# Antibody mutations against 5-hydroxyisourate hydrolase

Target sequence: MNTITTHVLDTAVGKPATGVSISLEQHGSNGWQPVSKGSTDADGRIKDLTPQGLGAGQYRLVADLASFFAASGRETLYASAQIDFVLPEQGGHYHLPFLISPWSWSTYRGS

Starting antibody Fv, numbered sequentially along each chain: VH: QVQLVQSGAEVKKPGASVKVSCKASGYDFEFYDIHWVRQAPGQGLEWMGRINLYEGTTKYAPRLQDRVTMTRDTSTSTVYMELSSLRSEDTAVYYCARLGNTGQEDVDVWGQGTTVTVSS VL: DVVMTQSPLSLPVTLGQPASISCKSSQSLLSKFGYNALNWFQQRPGQSPRRLIYKASNRASGVPDRFSGSGSGTDFTLKISRVEAEDVGVYYCMQSLQDPYTFGQGTRLEIK

Every structure and binding outcome here comes from computation, and none has been measured.

## 1. Heavy Y32T

Problem: Heavy Tyr32, in CDR-H1, only grazes target Gln33. What happens when it becomes threonine?

Solution: The modelled interaction gets much weaker, and no reliable binding pose emerges. So slight a contact does not explain the loss, though the ring may support the shape of its own loop.

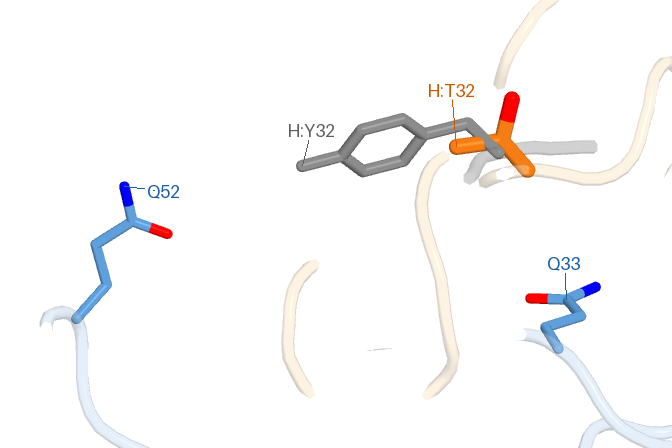
Heavy Y32T near target Gln33 and Gln52, with the old side chain gray, the new one orange and target residues blue. These views use one predicted model apiece and draw its polar contacts as dashes; the text counts only contacts that most of the models share.

## 2. Heavy D33N

Problem: Heavy Asp33, in CDR-H1, hydrogen-bonds to target Gln33. How does its neutral counterpart, asparagine, compare?

Solution: The mutation is predicted to be harmless, and the starting design remains the running best. The bond persists, suggesting that it needs no negative charge. At target Asn30, heavy Arg50 adds a hydrogen bond while heavy Asn52 loses its packing.

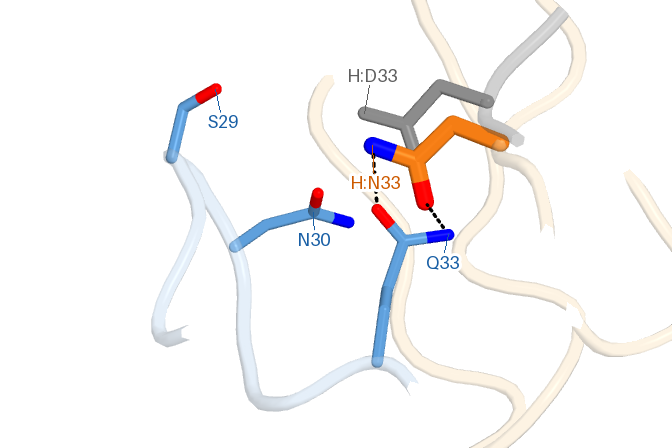
Heavy D33N with target Ser29, Asn30 and Gln33.

## 3. Heavy Y54M

Problem: Heavy Tyr54, in CDR-H2, hydrogen-bonds to target Glu25 and lies against Glu25, Gln33 and Pro34. What does methionine do here?

Solution: The variant underperforms in silico and cannot be placed on the target with confidence. Methionine has neither a hydroxyl for the carboxylate nor a flat ring to cover these strand residues, and either absence could matter.

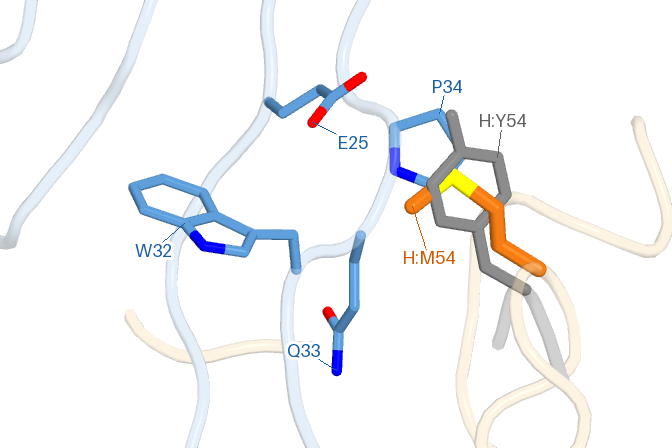
Heavy Y54M with target Glu25, Trp32, Gln33 and Pro34.

## 4. Heavy D33S + light F33Y

Problem: Heavy Asp33 bonds to target Gln33, while light Phe33, in CDR-L1, rests on target Ala56, Gly57 and Val86. What follows from shortening the first to serine and adding a hydroxyl to the second?

Solution: The pair brings a predicted gain and becomes the running best. Both new residues keep the old contacts. Heavy Arg50 gains a bond to target Asn30, heavy Asn52 stops packing there, and heavy Asn101 loses its bond to target Gln33. Serine may offer a polar partner without burying a charge, and tyrosine preserves the aromatic face, but neither mutation can be credited alone.

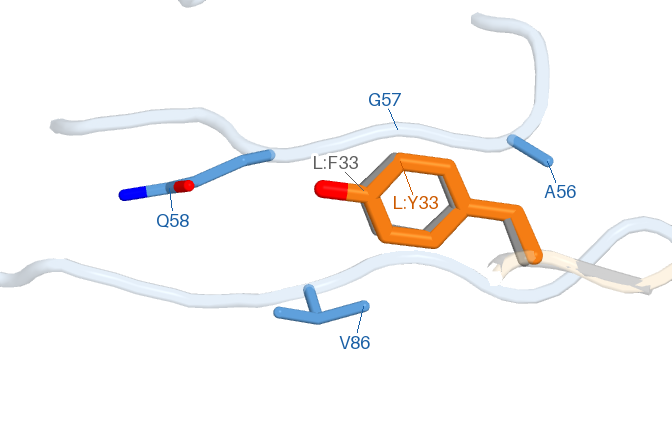
Light F33Y with target Ala56, Gly57, Gln58 and Val86.

## 5. Heavy E55M

Problem: Heavy Glu55, in CDR-H2, sits against target Gly31 and Trp32 and hydrogen-bonds to the latter's backbone. How does methionine, similar in length but nonpolar, fare?

Solution: The predicted loss is large, with no dependable pose to inspect. A carboxylate readily accepts a hydrogen bond from a backbone amide, and methionine is probably a poor substitute in that role.

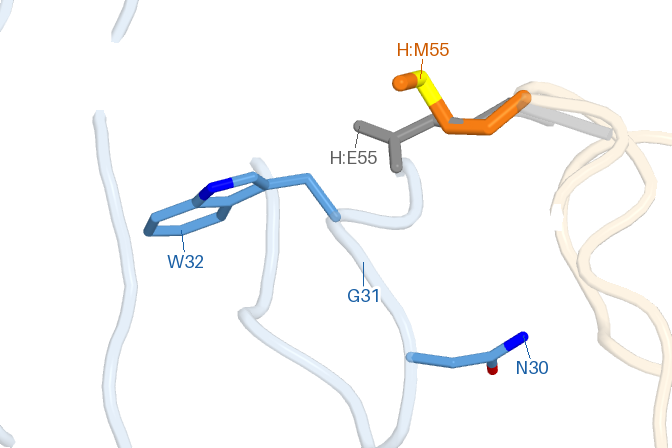
Heavy E55M, overlaid on the earlier design's pose, with target Asn30, Gly31 and Trp32.

## 6. Heavy R50K

Problem: Heavy Arg50, in CDR-H2, hydrogen-bonds to target loop residues Ser29 and Asn30 and packs against Asn30. What changes with lysine, which has the same charge?

Solution: The modelled interaction gets stronger, and R50K joins the running best. Lysine keeps the Ser29 bond and the packing but gives up the Asn30 bond. Light Asp99 now also bonds to target Ser29, and heavy Phe31 reaches target Lys37. A smaller end group may let the target loop settle more comfortably between the chains.

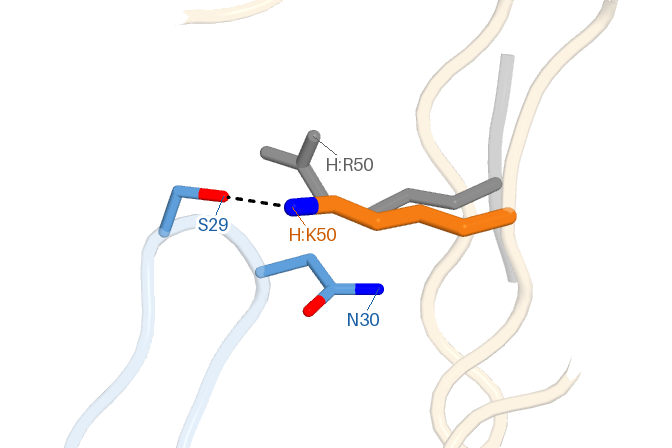
Heavy R50K with target Ser29 and Asn30.

## 7. Heavy Q104N

Problem: Heavy Gln104, in CDR-H3, hydrogen-bonds to the backbone of target Gly53. What is the effect of shortening it by one carbon?

Solution: The prediction is essentially unchanged, and the running best keeps glutamine. Asparagine makes no consistent target contact, presumably for lack of reach, so the Gly53 bond seems to contribute little.

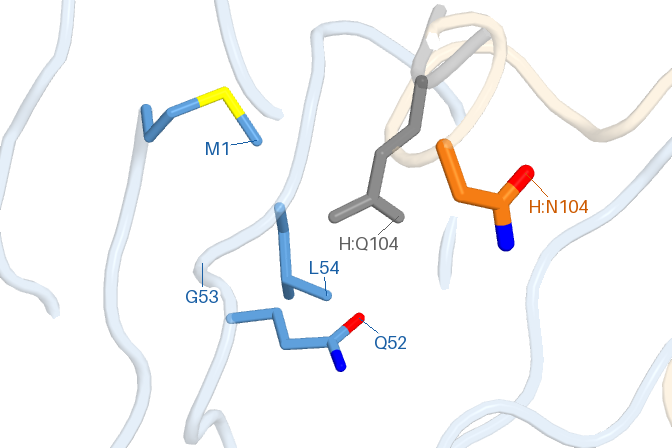
Heavy Q104N with target Met1, Gln52, Gly53 and Leu54.

## 8. Light Y33R

Problem: Light Tyr33 covers target Ala56, Gly57 and Val86. How does arginine compare on this patch?

Solution: This mutation is predicted to be harmful. Arginine still meets Ala56 and Gly57 but loses Val86, and light Asp99 no longer bonds to target Ser29. These small, nonpolar target residues probably suit a phenylalanine or tyrosine ring better than a flexible, charged chain.

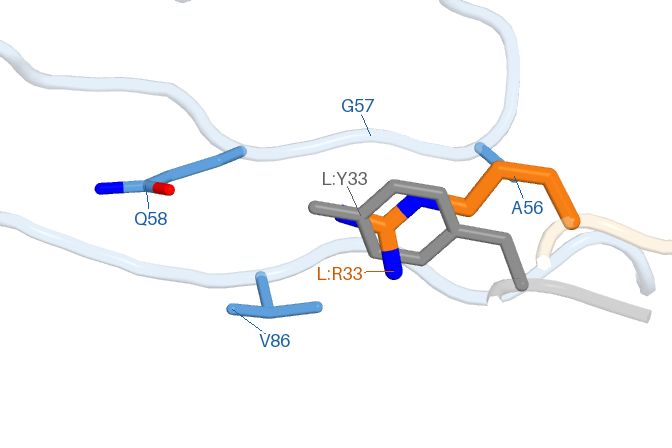
Light Y33R with target Ala56, Gly57, Gln58 and Val86.

## 9. Heavy K50Q

Problem: Heavy Lys50 bonds to target Ser29 and leans on Asn30. What happens with uncharged glutamine?

Solution: The variant performs about equally in silico, so lysine stays. Glutamine makes the same contacts. Light Tyr101 replaces light Asp99 as a partner for target Ser29, and the backbone of heavy Glu30 loses a bond to target Gln33. A polar side chain less bulky than arginine appears to matter more here than positive charge.

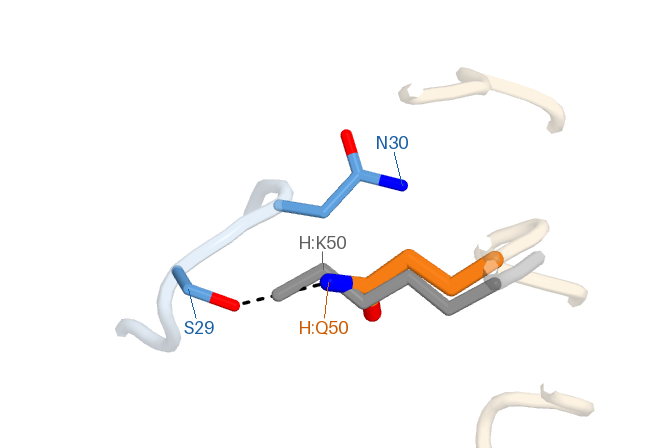
Heavy K50Q with target Ser29 and Asn30.

## 10. Heavy S33L

Problem: Heavy Ser33 hydrogen-bonds to target Gln33. What does the larger, hydrophobic leucine do in its place?

Solution: The modelled interaction gets weaker. Leucine touches target Gln33 but cannot bond to it through its side chain, and light Asp99 loses its bond to target Ser29. New bonds to Gln33 from heavy Asn52 and the heavy Phe31 backbone do not compensate. Since aspartate, asparagine and serine all make the direct bond, this position probably prefers a compact polar residue.

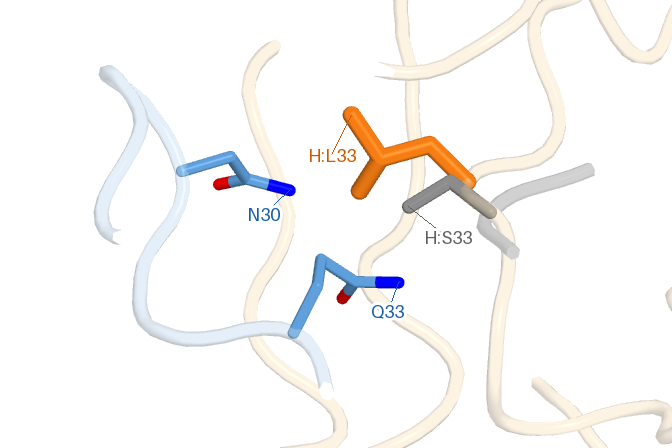
Heavy S33L with target Asn30 and Gln33.

## 11. Heavy K50T + heavy N52F

Problem: Heavy Lys50 contacts target Ser29 and Asn30, while heavy Asn52, also in CDR-H2, hydrogen-bonds to the backbone of target Asn30 and Trp32. How do threonine and phenylalanine fare together?

Solution: The pair underperforms badly in silico, leaving no trustworthy pose. Threonine may be too short to reach Ser29, and phenylalanine replaces a bonding amide with a bulky ring. This variant cannot separate the two effects.

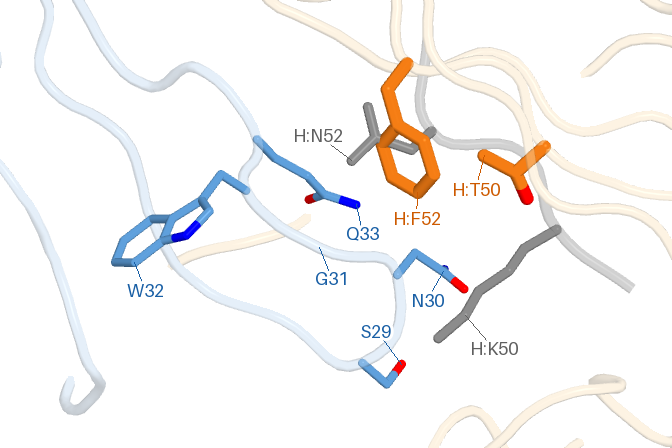
Heavy K50T + heavy N52F with target Ser29, Asn30, Gly31, Trp32 and Gln33.

## 12. Heavy N52S

Problem: Heavy Asn52 bridges the target backbone at Asn30 and Trp32. What if it alone changes, to the small, polar serine?

Solution: A large predicted loss follows, again with an uncertain pose. Polarity alone seems insufficient: asparagine's amide can donate and accept hydrogen bonds across a span that a hydroxyl probably cannot match. Losing it could also account for the previous variant's result.

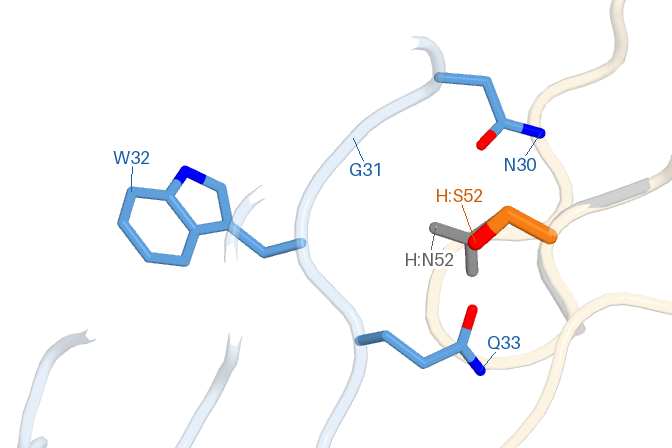
Heavy N52S, overlaid on the earlier design's pose, with target Asn30, Gly31, Trp32 and Gln33.

## 13. Heavy T102P

Problem: Heavy Thr102, in CDR-H3, hydrogen-bonds through its backbone to target Gln26. What does proline do here?

Solution: The variant outperforms the running best in silico and takes its place. The backbone bond survives, heavy Asn52 gains a bond to target Gln33, and heavy Gln104 bonds to the backbone of target Gly55. Light Tyr35 loses its packing against target Glu89. Proline retains a backbone carbonyl while restricting motion, so it may hold the loop in a shape that suits the target.

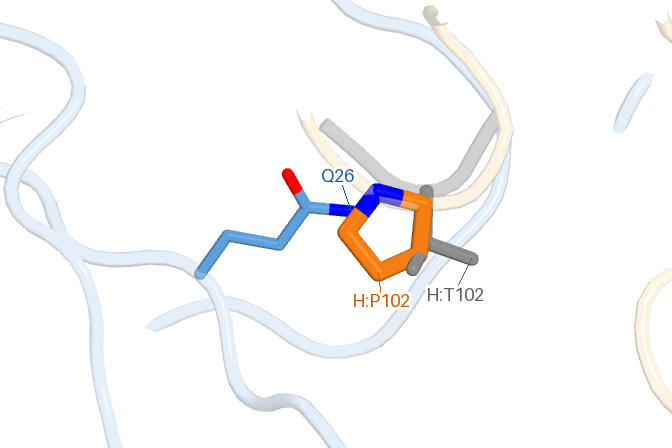
Heavy T102P with target Gln26.

## 14. Heavy E55W

Problem: Heavy Glu55 lies along target Gly31 and Trp32 and bonds to the Trp32 backbone. How does a broad tryptophan ring compare?

Solution: It is predicted to be very harmful. A bond to the Trp32 backbone remains, but the packing disappears, as do the bonds from heavy Tyr54 to target Glu25 and from heavy Gln104 to target Gly55. New contacts elsewhere, including a salt bridge between heavy Glu30 and target Lys37, do not offset this. Together with E55M, the result suggests that the site favors glutamate's slim shape and charged tip.

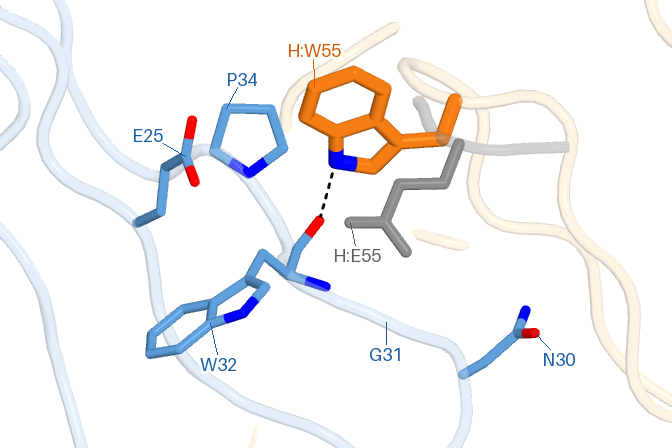
Heavy E55W with target Glu25, Asn30, Gly31, Trp32 and Pro34.

## 15. Light D99Y

Problem: Light Asp99, in CDR-L3, hydrogen-bonds to target Ser29. What follows when it becomes tyrosine?

Solution: The modelled interaction gets far weaker. Tyrosine presses against Ser29 without bonding to it. Heavy Lys50, Asn52 and Tyr54 lose their bonds to target Ser29, Gln33 and Glu25, respectively, although heavy Glu30 gains a salt bridge to target Lys37. The ring may push the target loop out of alignment with CDR-H2.

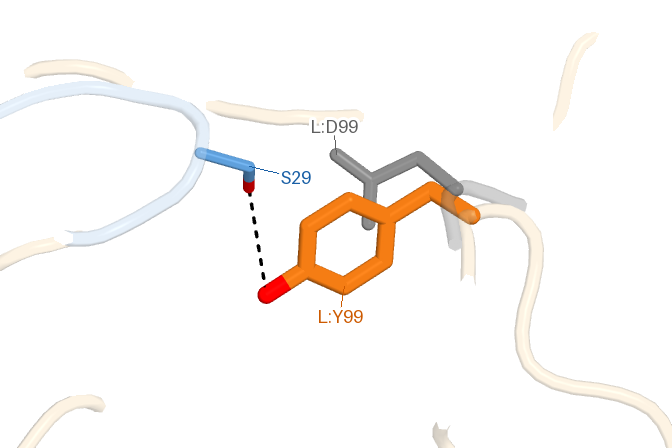
Light D99Y with target Ser29.

## 16. Light D99L

Problem: Light Asp99 offers its carboxylate to target Ser29. How does leucine, similarly branched but nonpolar, fare?

Solution: The result is a predicted loss, milder than with tyrosine. Packing replaces the bond to Ser29, and light Tyr33 loses contact with target Ala56. Both mutations at this position suggest that Ser29 prefers a hydrogen-bond partner, with extra bulk probably adding to the cost.

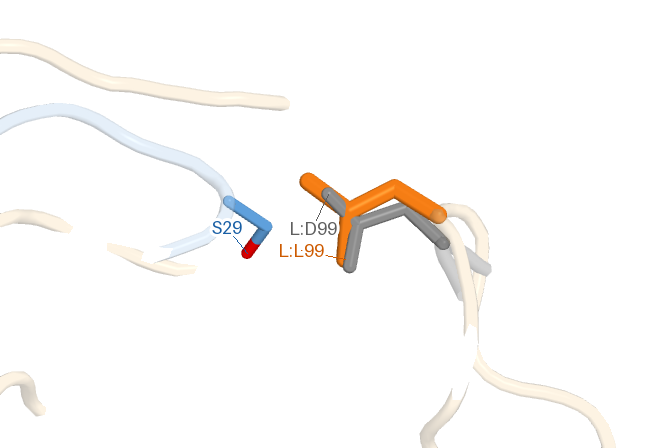
Light D99L with target Ser29.

## The overall best design

The best design is variant 13, carrying heavy D33S + heavy R50K + heavy T102P + light F33Y. It far outperforms the start in silico, and its interface is predicted with moderate confidence.

Final sequence: VH: QVQLVQSGAEVKKPGASVKVSCKASGYDFEFYSIHWVRQAPGQGLEWMGKINLYEGTTKYAPRLQDRVTMTRDTSTSTVYMELSSLRSEDTAVYYCARLGNPGQEDVDVWGQGTTVTVSS VL: DVVMTQSPLSLPVTLGQPASISCKSSQSLLSKYGYNALNWFQQRPGQSPRRLIYKASNRASGVPDRFSGSGSGTDFTLKISRVEAEDVGVYYCMQSLQDPYTFGQGTRLEIK

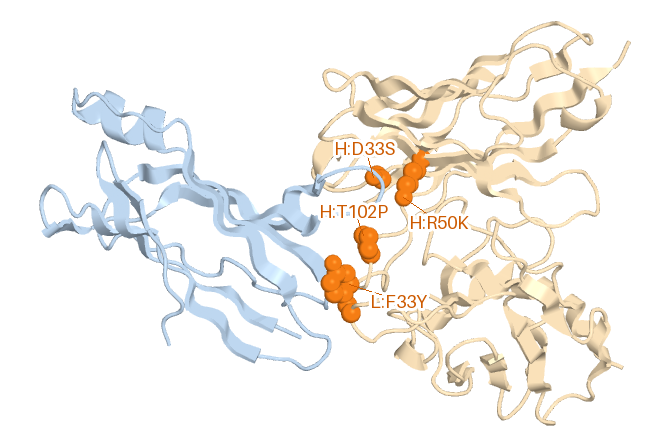
The final complex, with the target pale blue, the antibody pale orange and side chains that differ from the start as orange spheres.

## What this target wants from a binder

The predictions favor a close polar fit around target Ser29 to Gln33, supplied largely by CDR-H2. Heavy Asn52 and Glu55 hold the target backbone, while heavy Tyr54 provides a ring and a hydroxyl beside target Glu25. Heavy position 50 does best with lysine or glutamine, heavy 33 with a small polar residue, and light 99 with aspartate.

Elsewhere, they favor an aromatic ring at light 33 over target Ala56, Gly57 and Val86, proline at heavy 102, and tyrosine at heavy 32 despite its minimal contact.

They disfavor replacing the polar partners with hydrophobic or bulky residues, shortening heavy Asn52, and putting arginine on the nonpolar patch. Extra contacts elsewhere, even a salt bridge, do not restore predicted binding in variants that disturb the central fit.